Client: My target is a bacterial transcriptional regulator of the Crp/FNR family, possibly just one domain of it, and the site spans helices, strands and loops.

The target sequence is: MMLLGTMTAEQRVAAFLLNLSTRLKARGYSSAEFVLRMTREEIGSYLGLKLETVSRMFSKLQKAGVVDARSKDIRILDQAGLERV

The starting nanobody is: EVQLLESGGGEVQPGGSLRLSCAASGFTLSNNYMSWYRQAPGKQREWVSVINTAGRTTYAESVKGRFTISRDNAKNTLYLQMSSLRAEDTAVYYCARRSPSSSIDSVDSWGQGTLVTVKP

The two are predicted to dock like this:
Amino acid sequence: MMLLGTMTAEQRVAAFLLNLSTRLKARGYSSAEFVLRMTREEIGSYLGLKLETVSRMFSKLQKAGVVDARSKDIRILDQAGLERV
Amino acid sequence: EVQLLESGGGEVQPGGSLRLSCAASGFTLSNNYMSWYRQAPGKQREWVSVINTAGRTTYAESVKGRFTISRDNAKNTLYLQMSSLRAEDTAVYYCARRSPSSSIDSVDSWGQGTLVTVKP
Repeated sequence: MMLLGTMTAEQRVAAFLLNLSTRLKARGYSSAEFVLRMTREEIGSYLGLKLETVSRMFSKLQKAGVVDARSKDIRILDQAGLERV
Repeated sequence: EVQLLESGGGEVQPGGSLRLSCAASGFTLSNNYMSWYRQAPGKQREWVSVINTAGRTTYAESVKGRFTISRDNAKNTLYLQMSSLRAEDTAVYYCARRSPSSSIDSVDSWGQGTLVTVKP
């Protein structure tokens, strides 16, 4: 079992998006396309990451073709790729 | 042997359009995440767009809405359709294949590039 405290920044951001996607699906909303209600700074406070680190991780996931992120609009392009981070 | 060969570059007026092609050999293009990058004179190479194996795409903010990445699996060819071109789009454009076993943003194969010049 992987301890949460050993997760990299990339893994924390990916897990955050996957958890939100799952909760939205359970409520009958899209699991693949959704609007974040949190700023990058708020996400950083939640995950224990600096704002700059969160922004860099979103950019990395986008360059990798795993997510499409535009401000607060998120589209998960590769669910399996996000899970494997 | 993996090869990526770009073509379609040239000179164009501002507001003009070009379509770049990248012929791939030595691997099946559609089984790989494929990207376009560009490098303006005196600047670092920057990411432009990516298409994943499911055909889903994303773009750098500076080109979103003006550029479209696509592929033709039968021809094993990647495309970049560029429209509403601006002077700042002048660069050598590179086709790239994402590394299947390294970090999520690494490239394992590059083309030699094709020059796009948007005349002021």

How do they meet?

Consultant: Numbering runs sequentially along each chain, not by an antibody scheme. The binder's CDR2 lies against target Q62, G65, D68 and L77, CDR1 reaches target D78, and CDR3 meets the helix around target K60. Every structure and binding effect here is computed, not measured. Each candidate is compared with the parent, the best design so far.

Client: What does R to S at position 56, in CDR2, do?

Consultant: It is predicted to be harmful, so the parent stays. Binder R56 rests against target L77 and hydrogen bonds to its backbone. With serine, no reliable pose emerges, perhaps because the short side chain cannot reach that backbone.

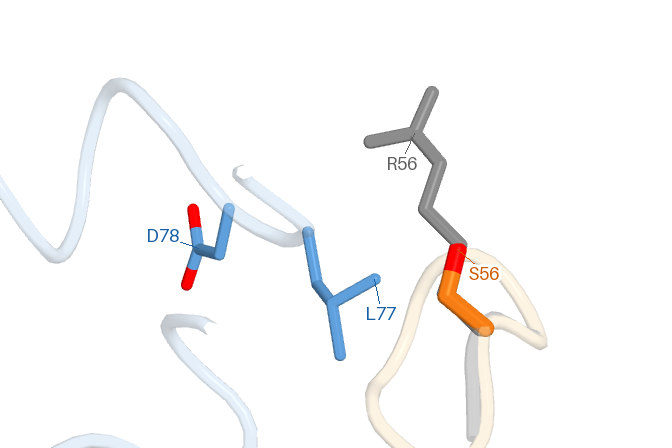
R to S at position 56, with the old side chain gray, the new one orange, and target L77 and D78 blue. These views use one predicted model apiece and draw its polar contacts as dashes; only those that persist from model to model count as bonds in the text.

Client: What about N to S at position 31, T to S at position 58 and S to R at position 101 together?

Consultant: This candidate is predicted to stabilize the complex and becomes the parent. In CDR2, S58 keeps threonine's hydrogen bonds to target Q62 and D68 but, lacking the methyl group, no longer touches L77. Positions 31 in CDR1 and 101 in CDR3 make no lasting contact before or after. This comparison alone cannot assign the credit.

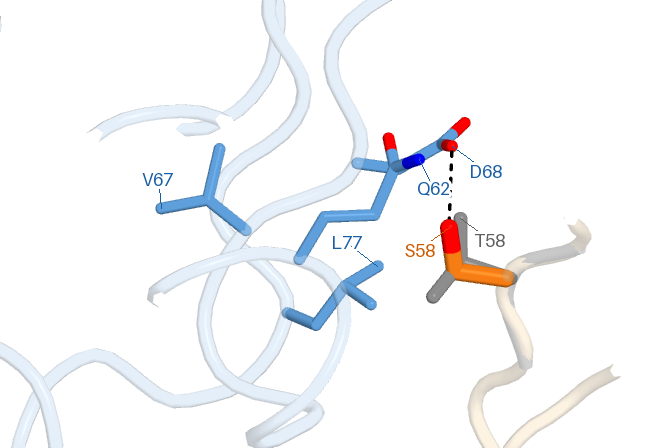
T to S at position 58, beside target Q62, V67, D68 and L77.

Client: And going back, S to T at position 58 alone?

Consultant: That is predicted to be harmful, so serine itself matters and stays. Threonine regains contact with target L77 and still bonds to D68, but loses the hydrogen bond to Q62. Its extra methyl may crowd this spot.

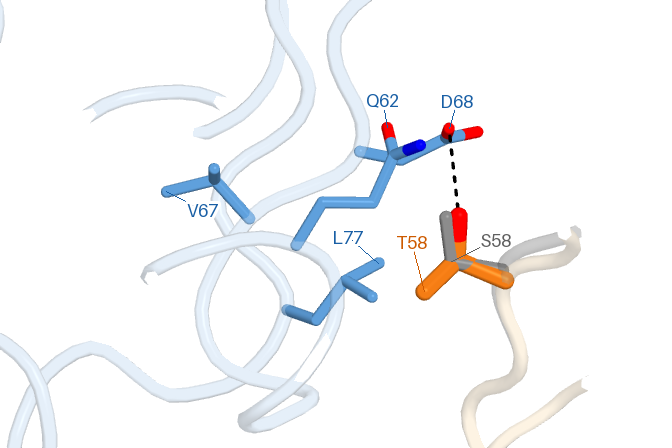
S to T at position 58, among target Q62, D68 and L77.

Client: How does S to M at position 58 fare?

Consultant: It is predicted to destabilize the complex greatly, and the binder has no dependable placement. Methionine lacks the hydroxyl that bonds to target Q62 and D68, and is probably too long for the space.

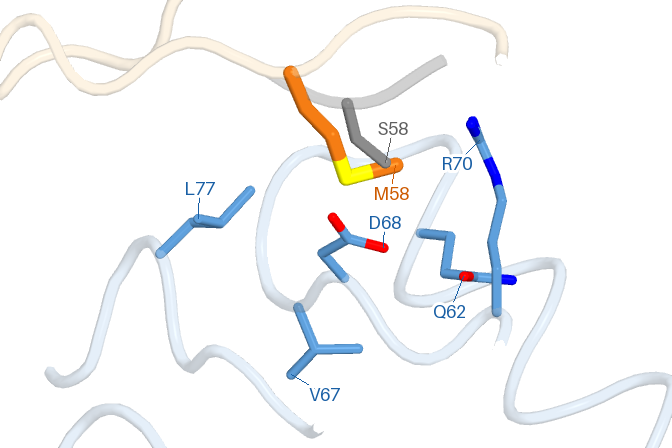
S to M at position 58, with target Q62, D68, R70 and L77.

Client: What happens with R to W at position 56?

Consultant: This replacement is predicted to be very harmful. The pose becomes uncertain, so new contacts cannot be described. Tryptophan offers plenty of surface for a leucine, but its rigid ring presumably cannot copy the way arginine both lies along target L77 and bonds to its backbone.

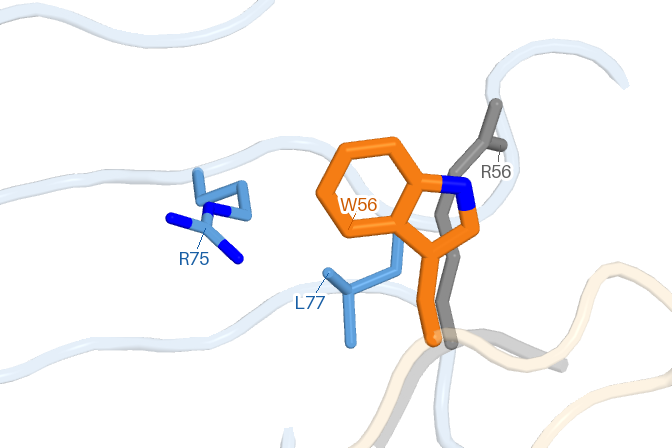
R to W at position 56, near target R75 and L77.

Client: And N to D at position 52, also in CDR2?

Consultant: Strong destabilization is predicted, with no trustworthy pose. Binder N52 hydrogen bonds to the backbone of target G65 and L77. Aspartate has nearly the same shape, but its side chain cannot donate a hydrogen bond, and its charge may be unwelcome near target D78.

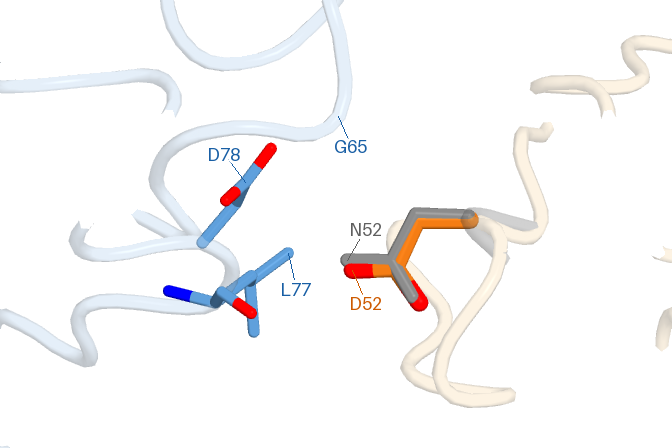
N to D at position 52, overlaid on the parent's pose, with target G65, L77 and D78.

Client: What of S to D at position 58?

Consultant: It is predicted to be severely harmful, leaving the binding arrangement unresolved. Serine's hydroxyl bonds to target D68, whereas aspartate would put a larger, negative group beside that carboxylate. Repulsion and crowding are both plausible causes.

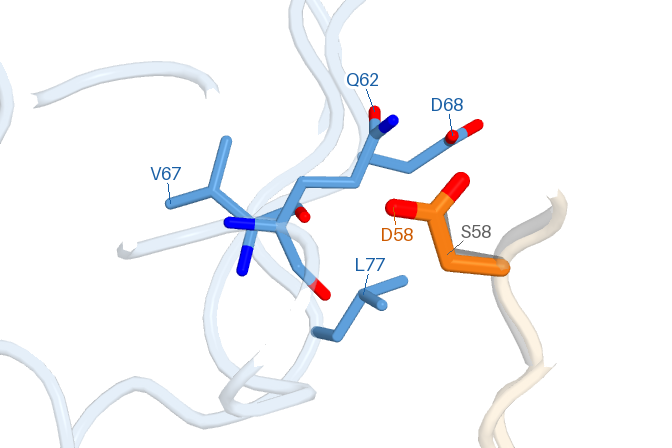
S to D at position 58, overlaid on the parent's pose, with target Q62, D68 and L77.

Client: Suppose we combine Y to T at position 33, N to Y at position 52 and S to F at position 102?

Consultant: Together they are predicted to destabilize the complex badly. In the parent, CDR1's Y33 lies on target G65 and bonds to D78, binder N52 holds the target backbone, and CDR3's S102 touches target R84 and bonds to its backbone. The candidate has no credible pose. Shrinking one side chain and enlarging the others could disrupt all these contacts, so none can be singled out.

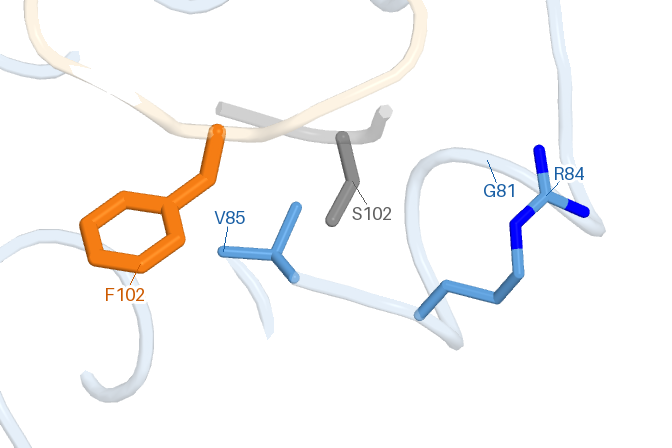
S to F at position 102, overlaid on the parent's pose, with target G81, R84 and V85.

Client: How about I to F at position 104, in CDR3?

Consultant: That is predicted to be harmless but no improvement, so isoleucine stays. Binder I104 sits against target E10 and K60, and phenylalanine keeps those contacts while adding L61 and V85. The patch seems to have room for a larger hydrophobic group without rewarding it.

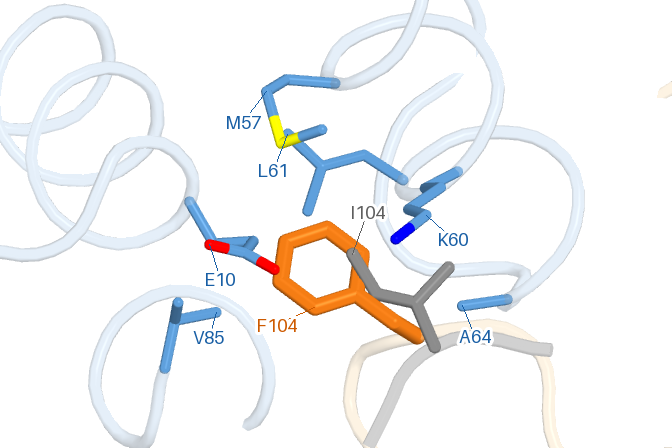
I to F at position 104, among target E10, K60, L61 and V85.

Client: What does R to S at position 56 do in the current parent?

Consultant: Here it is predicted to be very harmful. Again the binder cannot be placed with confidence, which fits a continuing need for arginine's hold on target L77.

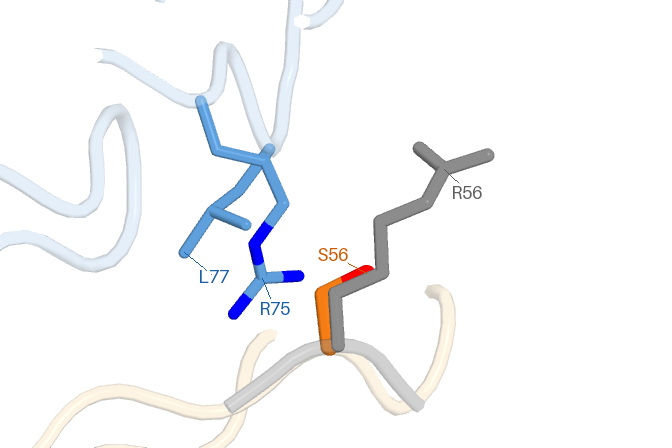
R to S at position 56, beside target R75 and L77.

Client: And D to S at position 105, in CDR3?

Consultant: This one is predicted to be helpful, and it becomes the parent. Binder D105 only grazes target K60 and K63, and serine has no persistent contact here. The salt bridge from binder framework K64 to target D68 also disappears. The contacts do not explain the gain.

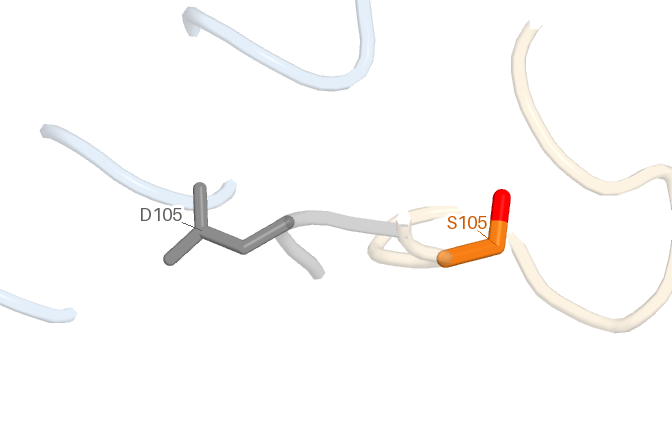
D to S at position 105, with the old binder overlaid on the new pose and no target residue close enough to draw.

Client: What about R to Q at position 56, T to R at position 57 and I to V at position 104?

Consultant: The set is predicted to destabilize the complex sharply, and no clear pose results. In the parent, R56 holds target L77, the backbone of T57 bonds to target R75, and I104 meets target E10, K60, L61 and A64. Glutamine has less reach, valine covers less surface, and the new arginine might repel target R75. Any of these could contribute.

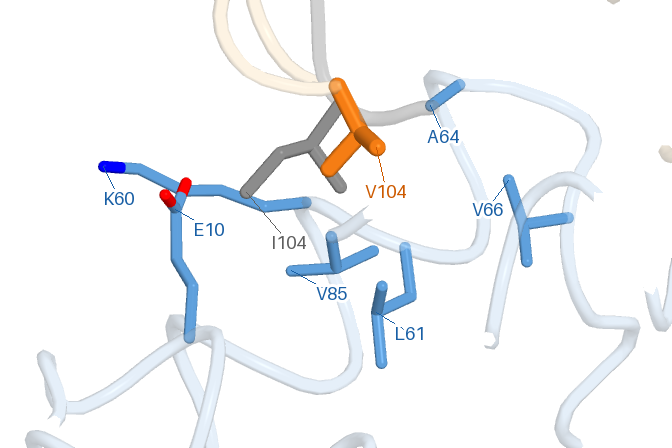
I to V at position 104, among target E10, K60, L61 and A64.

Client: With S105 in place, how does R to S at position 56 fare?

Consultant: It is still predicted to be harmful. This time there is a pose to read: serine touches target L77 but makes no hydrogen bond to its backbone. That suggests the bond is part of what makes arginine valuable.

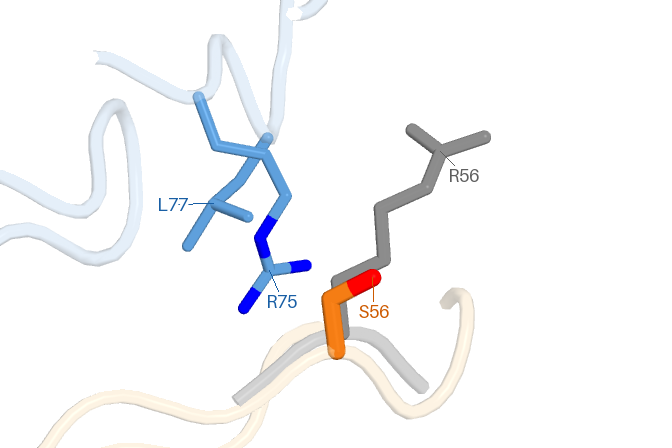
R to S at position 56, shown with target R75 and L77.

Client: And S to Y at position 58?

Consultant: A large destabilization is predicted, without a settled pose. Tyrosine keeps a hydroxyl, but carries it at the end of a bulky ring, probably too far out to reproduce serine's bonds to target Q62 and D68.

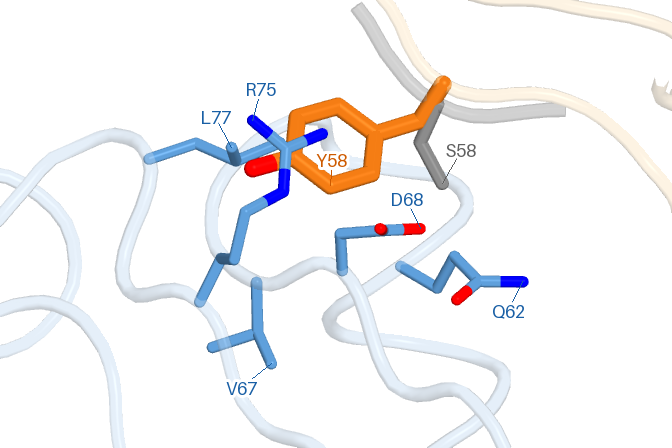
S to Y at position 58, near target Q62, D68, R75 and L77.

Client: What comes of Y to N at position 33, S to Q at position 58 and S to D at position 103?

Consultant: The combination is predicted to be highly harmful. Binder N33 keeps the bond to target D78 and adds one to the A64 backbone, but loses the ring's contact with G65. Binder Q58 bonds to the backbone of target Q62 and V67, giving up the D68 bond. In CDR3, S103 touches target G81, whereas D103 sits near the like-charged target E10.

Elsewhere, binder R56 loses its bond to target L77 and approaches the positive target R75, which loses its bond to binder T57. New hydrogen bonds from binder W47 and P100 apparently do not compensate. No single replacement can be blamed.

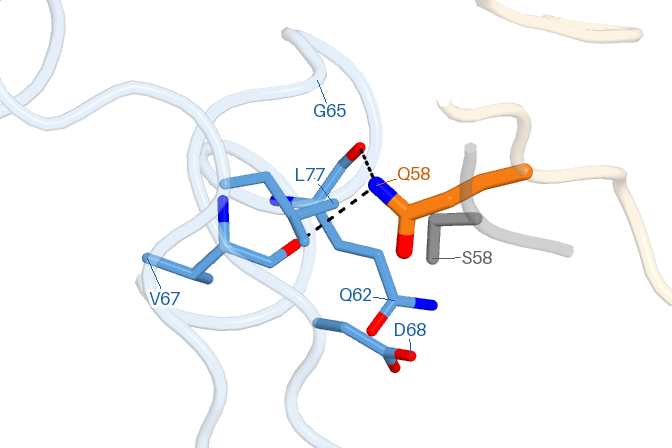
S to Q at position 58, with target Q62, V67, D68 and L77.

Client: What does V to I at position 107, in CDR3, do?

Consultant: It is predicted to stabilize the complex greatly and is carried forward. Neither side chain makes a sustained target contact. Elsewhere, binder Y33 gains packing against target D78 and a hydrogen bond to R84, and binder N52 settles against target G65. Hydrogen bonds from binder S58 to target Q62 and from binder R98 to the target K63 backbone are lost. The effect looks indirect, perhaps from the larger side chain adjusting how CDR3 sits.

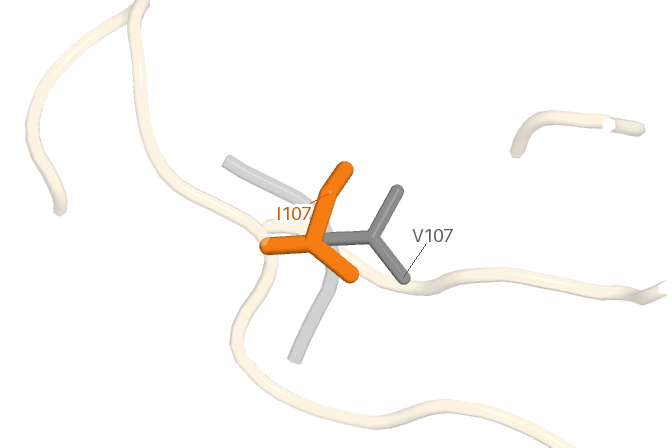
V to I at position 107, with no target residue close enough to draw.

Client: Which design is best overall?

Consultant: That candidate, which has a confidently modelled interface and is predicted to form a far more stable complex than the starting design. It carries N to S at position 31, T to S at position 58, S to R at position 101, D to S at position 105 and V to I at position 107.

Its sequence is: EVQLLESGGGEVQPGGSLRLSCAASGFTLSSNYMSWYRQAPGKQREWVSVINTAGRTSYAESVKGRFTISRDNAKNTLYLQMSSLRAEDTAVYYCARRSPRSSISSIDSWGQGTLVTVKP

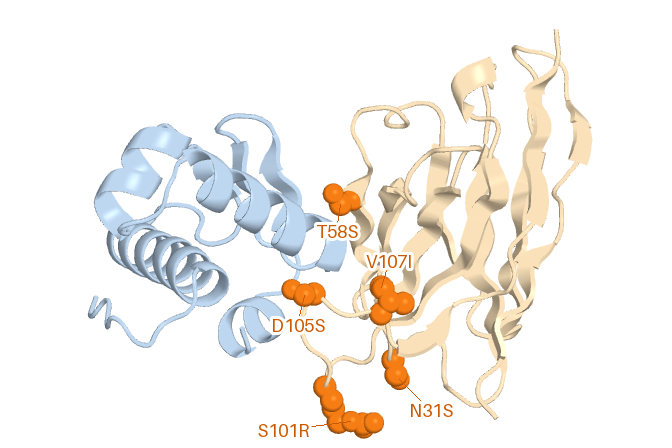
The whole final complex, with the target pale blue, the binder pale orange and side chains that differ from the start as orange spheres.

Client: So what does this target want from a binder?

Consultant: The predictions favor a CDR2 that hydrogen bonds to the target's backbone, with a neutral amide, N52, at target G65 and L77, and a long, flexible donor, R56, along target L77. Position 58 does best with a small hydroxyl side chain, serine, facing target D68. Binder Y33 links target G65, D78 and R84, though it is never replaced alone, and framework W47 and V50 cover target Q62, K63 and G65.

In CDR3, isoleucine or phenylalanine at position 104 suits the patch around target L61 and V85, while R98 bonds to the target A64 backbone. Serine is favored over aspartate at position 105, where it ends up bonding to target K60, and isoleucine over valine at position 107, despite making no steady contact.

The predictions argue against bulk or negative charge at position 58, aspartate at position 52, and trading R56 for a short or aromatic side chain.